User: The target is an AA1-like domain-containing protein from Penicillium, possibly a single domain of it, and the binder is a 64-residue minibinder.

Target: MKFLGIIQFLSIASALASSHRRAQPLEIQGLSANQYSNITLSTLHFTVHDPSTDVTDDCNVSWNTSSINQPGLAPRKCLRGQFEFGFRYGIGNIENFTLVVQQVNGSAQGSSVVTAYRRNPDWICLQNPVQGVKERCVWNGTLSINV

Starting binder: MDFDLSKFKLIEEDDNTRVYAFEDDEGGILLLAVEDGDEVNVYQFLPPASRSEADDFIEYLRSR

Predicted starting complex, target first:
Amino acid sequence: MKFLGIIQFLSIASALASSHRRAQPLEIQGLSANQYSNITLSTLHFTVHDPSTDVTDDCNVSWNTSSINQPGLAPRKCLRGQFEFGFRYGIGNIENFTLVVQQVNGSAQGSSVVTAYRRNPDWICLQNPVQGVKERCVWNGTLSINV
Amino acid sequence: MDFDLSKFKLIEEDDNTRVYAFEDDEGGILLLAVEDGDEVNVYQFLPPASRSEADDFIEYLRSR
């Protein structure tokens, strides 16, 4: 007699694609961010180095500390024009954000969460670390961004 | 961006460019504000820059 009940299922072919590509991560060095005292200014800086090409760039941004004027995902060029960067969800405070870095006219792109919370002790934030600075966060060492 | 340059010290000026420094108590430069026409760009230094290092950075900006 007739079989009723058609169950269509997709066979998930396990593509055991062995990745034999070796993309070297981008190296983010000197990552720091500051909120200044007595001026309504915040800043962030890092250098990016691509070990595969030995290209280096310097990336800077400043903004009014109010959340309305914070930098967002729209990319901004680094000083040498080799890379650009942005903040996936904005940078509402310097303690927590997602950094996106990408190569200008190329395919290298990656992101990293930068946070002072929980089990990521590498983003160290201090209150009033020196006169003129209300809060400073510094990445301990090199931040690797997989591309 | 509107922020208060009166807390900065003018350190260099030519026909189209002004450079201001925001310094710590020891004279180390925490920030350079580079005014070029109607645009102002602000750069941080960590550790604070000496005047010589700031001058080198200004020259780098000019040459890029």

What is the site like?

Expert: It spans target strands carrying S32, Y36, T43, H45, D58, N60, S62 and R136, plus loops carrying I39, L79 and Q131. All structures and binding changes here come from a prediction model's assessment of each mutant, not from measurement.

User: Binder loop residue L46 rests against target R136. What does L46D do?

Expert: It underperforms the starting design in silico, so leucine stays. Aspartate could in principle pair with arginine, but the model cannot place this mutant reliably.

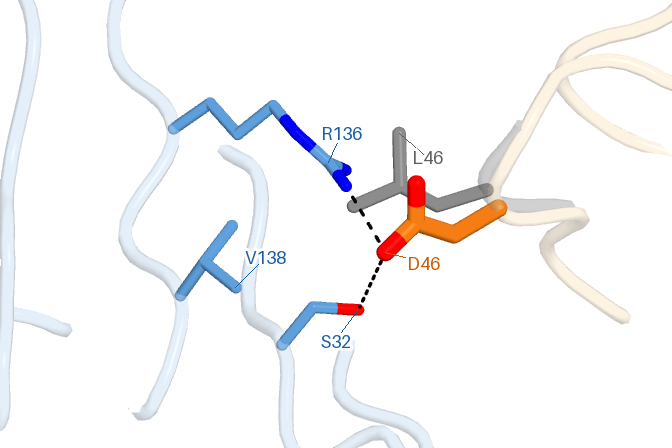
L46D near target S32, R136 and V138, with the old side chain gray, the new one orange and target residues blue, as in the other close-ups. Here and below, any dashes link polar atoms that lie close in one sampled model; the text follows the consensus of the predictions, so the two can differ.

User: What about L46D together with F3V and F57K? Loop residue F3 touches target L41, and helix residue F57 touches target L79.

Expert: Predicted affinity is higher, and this becomes the running best. D46 and K57 form salt bridges with target R136 and D58, respectively, while V3 has no steady contact. Binder Q44 loses its hydrogen bond to target N34. Charge pairing plausibly helps, but this comparison cannot divide the credit among three mutations.

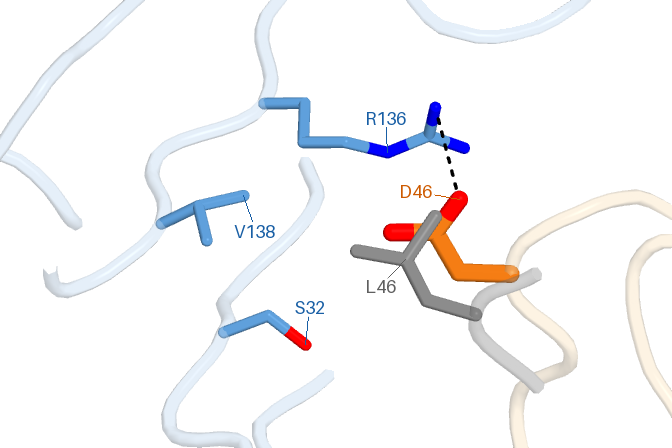
L46D with target S32, R136 and V138.

User: L31, on the binder's third strand, packs against target Y36. How does L31N fare?

Expert: The modelled interface deteriorates sharply, leaving no dependable pose, so L31 stays. A polar amide is probably a poor substitute for a hydrophobic side chain against that ring.

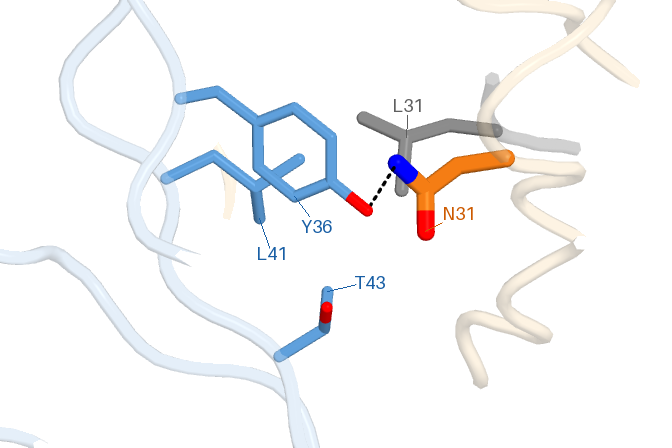
L31N with target Y36, L41 and T43.

User: V3 has no steady partner. What happens on reverting it with V3F?

Expert: Predicted affinity is lower, even though phenylalanine regains its contact with target L41. This isolates valine as the preferred residue in this background, and it is kept. The contacts don't explain why.

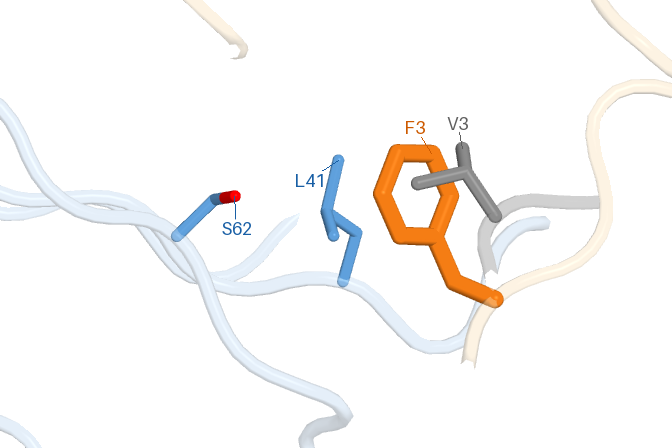
V3F with target L41 and S62.

User: Consider F8Q, D25S and L30I. F8 touches target I39, D25 hydrogen-bonds to target Q131, and L30 lies against target Y36 and G132.

Expert: This mutant underperforms badly in silico and is dropped. It has no reliable pose. Lost aromatic packing, a shortened polar side chain or altered branching could each contribute, and their effects cannot be separated.

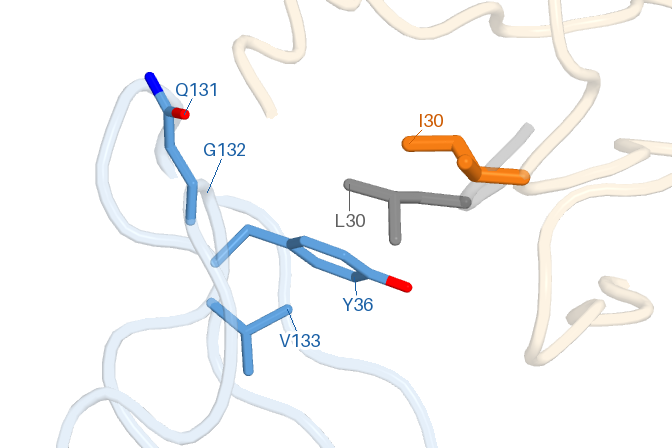
L30I with target Y36, Q131, G132 and V133.

User: Q44, on the fourth strand, hydrogen-bonds to target S32 and T43 and packs against T43 and H45. What about Q44A?

Expert: Predicted affinity is much lower, so glutamine stays. The model finds no convincing arrangement, presumably because a methyl group can neither reach those partners nor hydrogen-bond to them.

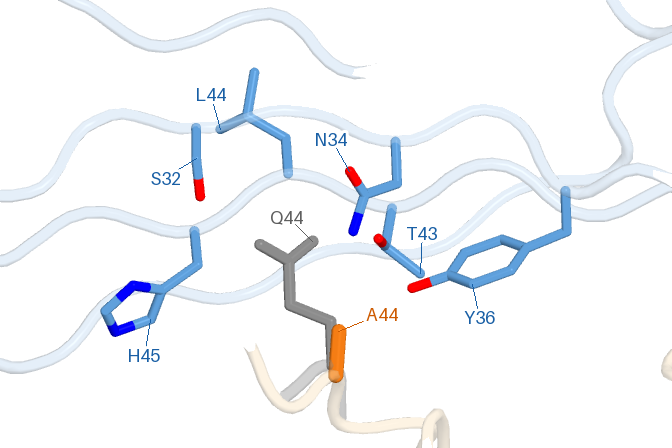
Q44A with target S32, N34, Y36, T43 and H45.

User: M1, at the binder's N-terminus, touches target S62 and W63. And M1W?

Expert: The modelled interface deteriorates greatly, and the mutation is discarded. Tryptophan keeps both contacts and adds target L41 and N64, so the contacts don't account for the decline. Touching more of the target does not guarantee a better design.

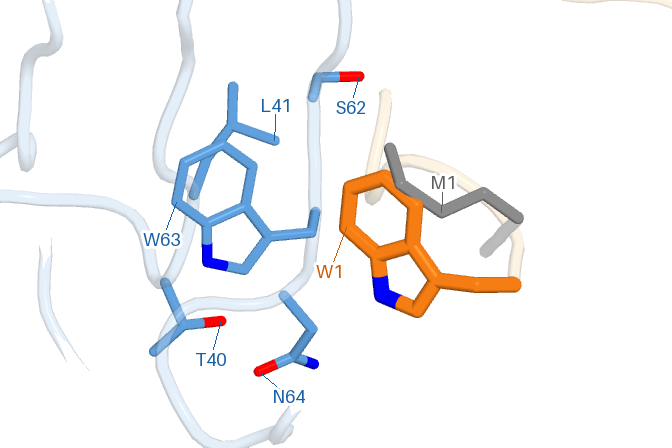
M1W with target L41, S62, W63 and N64.

User: Back at L31, which meets target Y36, what does L31V do?

Expert: Predicted affinity is about the same, and the running best keeps leucine. Valine still packs against target Y36 and also touches L41. A smaller aliphatic side chain apparently does the same job.

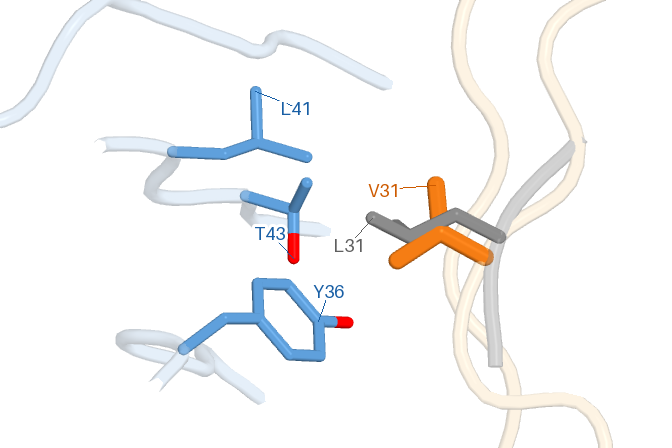
L31V with target Y36, L41 and T43.

User: How about L30V, Y43L and D46S? L30 contacts target Y36 and G132, Y43 contacts target N60 and L79, and D46 pairs with target R136.

Expert: Together they underperform by a wide margin in silico, and none is kept. No trustworthy pose emerges. Serine cannot form the salt bridge and the other two side chains shrink, but no single mutation can be blamed.

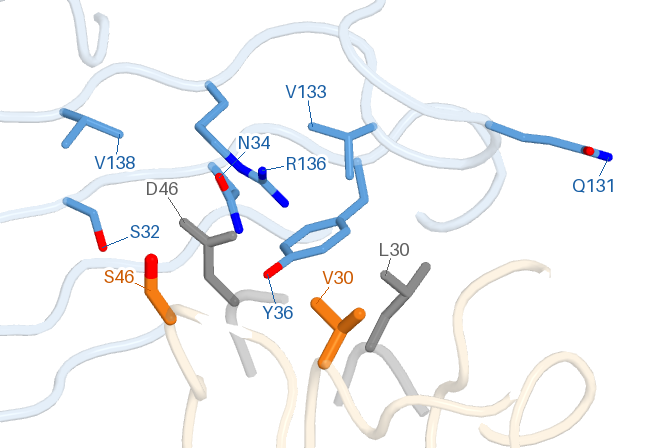
L30V and D46S with target S32, N34, Y36, V133 and R136.

User: V42, on the fourth strand, sits against target S62. What comes of V42Q?

Expert: Predicted affinity falls steeply, and valine remains. The binder can no longer be placed with confidence. Valine is compact and favors strands, so a longer polar side chain may disturb the strand or its fit.

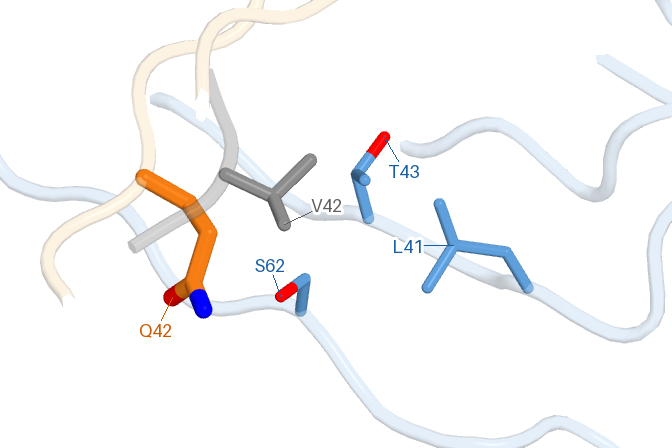
V42Q with target L41, T43 and S62.

User: What if L31, against target Y36, turns aromatic with L31F?

Expert: The modelled interface deteriorates severely, with no credible pose, so leucine stays. Since valine is tolerated and asparagine is not, the position seems to need a hydrophobic side chain of modest size. The ring may be too bulky.

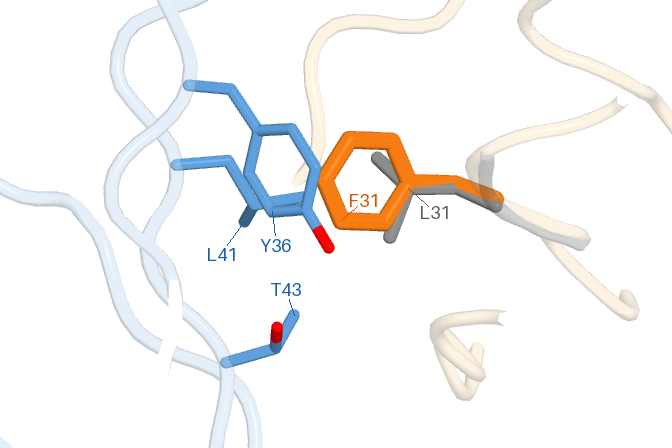
L31F, laid onto the earlier design's pose, with target Y36, L41 and T43.

User: M1 still touches target S62 and W63. How does M1D compare?

Expert: It outperforms the running best in silico and takes its place. Aspartate makes no steady target contact, so methionine's packing appears dispensable, though the contacts offer no reason for the gain.

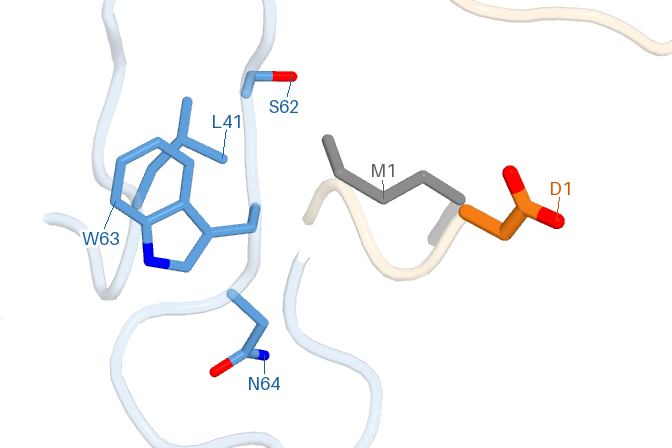
M1D with target L41, S62, W63 and N64.

User: Q44 hydrogen-bonds to target S32 and T43 and leans on H45. What about Q44D?

Expert: Predicted affinity is lower, and Q44 is retained. Aspartate hydrogen-bonds to target N34, T43 and H45 but not to S32. A shorter, charged side chain can evidently join this polar cluster, yet glutamine's reach and neutral amide probably fit it better.

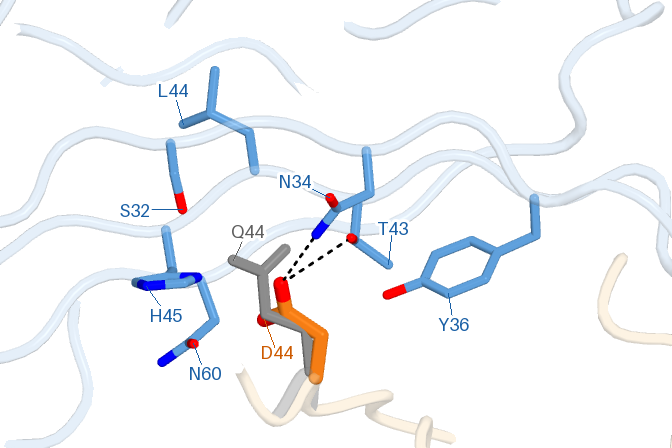
Q44D with target S32, N34, T43 and H45.

User: And Q44A now that D1 is present, with glutamine still engaging target S32, T43 and H45?

Expert: Again the mutant underperforms heavily in silico and is set aside. Alanine only grazes target N34, Y36 and T43, and binder D25 loses a backbone hydrogen bond to target Q131. A large decline in both backgrounds suggests that glutamine anchors the interface.

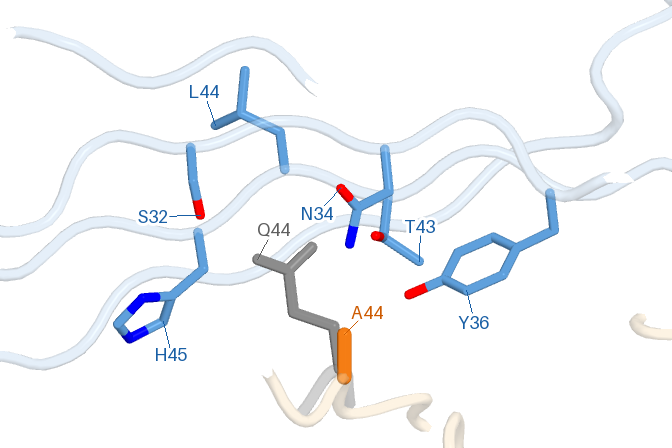
Q44A with target S32, N34, Y36, T43 and H45.

User: D24, on the second strand, only brushes target Q131. What does D24N do?

Expert: The modelled interface improves greatly, giving a new running best. Asparagine packs against target Q131 and hydrogen-bonds to its backbone. Binder L30 also gains contact with target V133, and binder P48 with target V130. Unlike a carboxylate, an amide can donate a hydrogen bond, which may help seat this target loop against the binder.

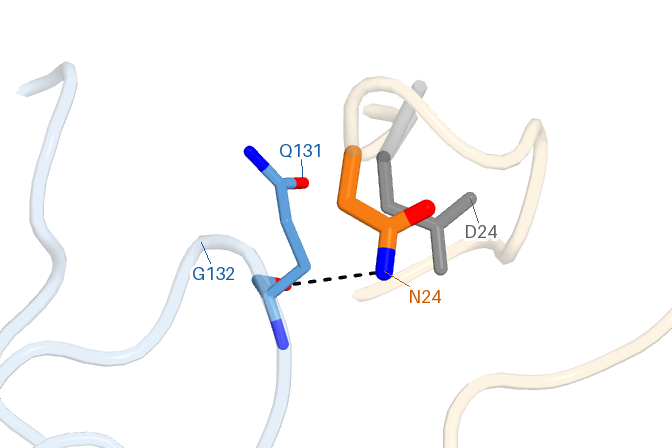
D24N with target Q131 and G132.

User: Its neighbor E23 has no steady target contact. What about E23K?

Expert: Predicted affinity is essentially unchanged, so E23 stays. Lysine finds no steady partner either, which probably explains why reversing the charge matters so little.

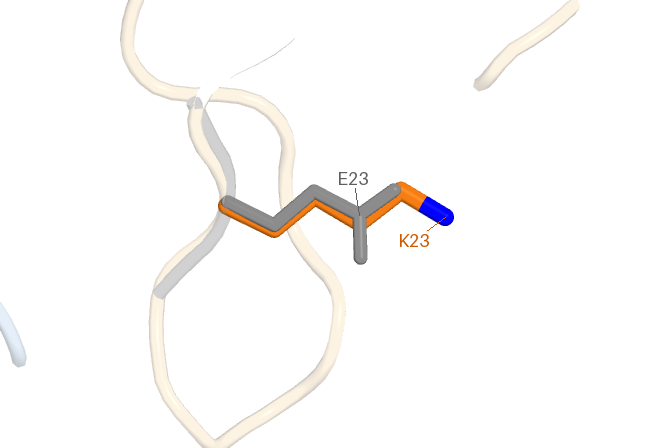
E23K, with no target residue close enough to be drawn.

User: Take V3I, Y43K and Q44P. V3 skims target S62, Y43 packs against target N60, and Q44 hydrogen-bonds to target S32 and T43.

Expert: Predicted affinity is far lower, and all three are dropped. Each new side chain makes only glancing contacts, and binder L61 loses its packing against target L79. Proline lacks glutamine's amide and tends to disrupt strands, making it a likely contributor, but it is not tested alone.

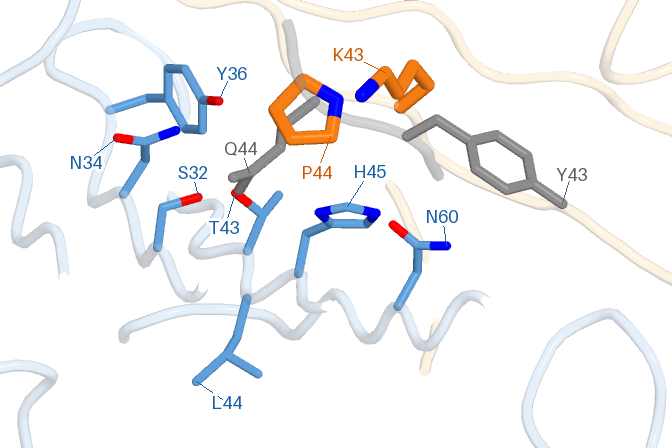
Q44P and Y43K with target S32, N34, T43, H45 and N60.

User: D1 makes only faint contact with target N69. How does D1Y fare?

Expert: The modelled interface holds about level, and D1 is kept. Tyrosine packs against target N64 without evident benefit. Since it matches aspartate while tryptophan fares poorly in an earlier background, neither charge nor aromaticity alone explains this position.

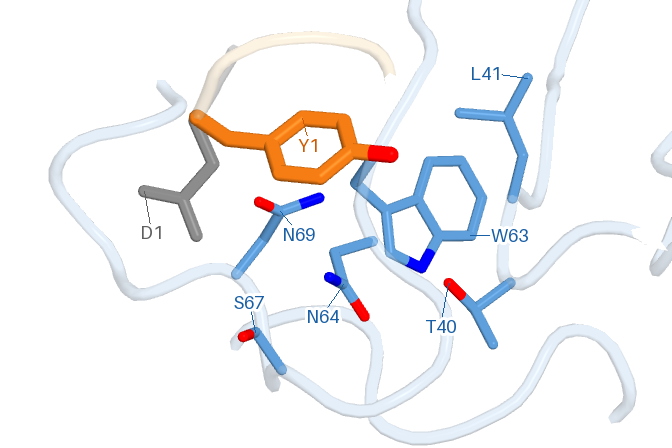
D1Y with target L41, W63, N64 and N69.

User: Y43, on the fourth strand, lies against target N60. What does Y43Q do?

Expert: It underperforms in silico, so tyrosine stays. Glutamine hardly reaches target N60, suggesting that the broad ring offers a packing surface that a flexible amide cannot replace.

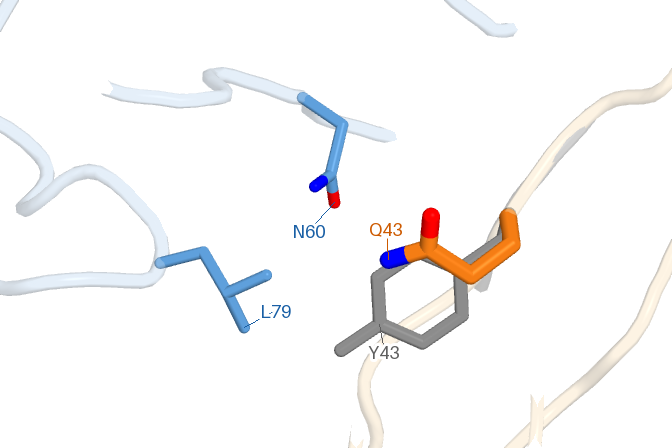
Y43Q with target N60 and L79.

User: Which design is best overall?

Expert: The one carrying M1D, F3V, D24N, L46D and F57K. Its interface is confidently modelled, and its predicted affinity is far higher than the starting design's.

Final binder: DDVDLSKFKLIEEDDNTRVYAFENDEGGILLLAVEDGDEVNVYQFDPPASRSEADDKIEYLRSR

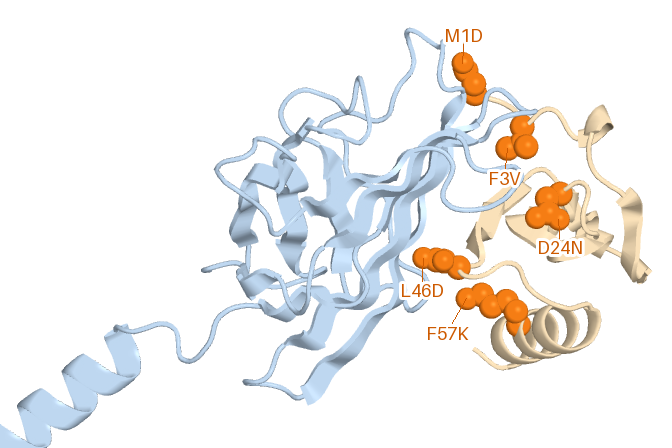
The whole final complex, with the target pale blue, the binder pale orange and side chains that differ from the start as orange spheres.

User: What does this target want from a binder?

Expert: The predictions favor a binder strand presenting compact V42 to target S62, aromatic Y43 to target N60, and the long, neutral amide of Q44 to target S32, T43 and H45. Beside target Y36, they favor leucine or valine at binder position 31. At position 24 they strongly favor asparagine over aspartate, with a hydrogen bond to the backbone of target Q131.

The best design also pairs binder D46 and K57 with target R136 and D58, although these arrive together with V3, and L46D alone underperforms. Binder F8 and F22 cover target I39, L30 meets target Y36 and V133, D25 hydrogen-bonds to target Q131, and Y60 and L61 cover target L79, but none of these is tested singly.

The predictions argue against shortening Q44, putting glutamine at 42 or 43, or placing asparagine or phenylalanine at 31. They also discourage tryptophan at position 1 and phenylalanine at position 3, where extra target contact comes with lower predicted affinity.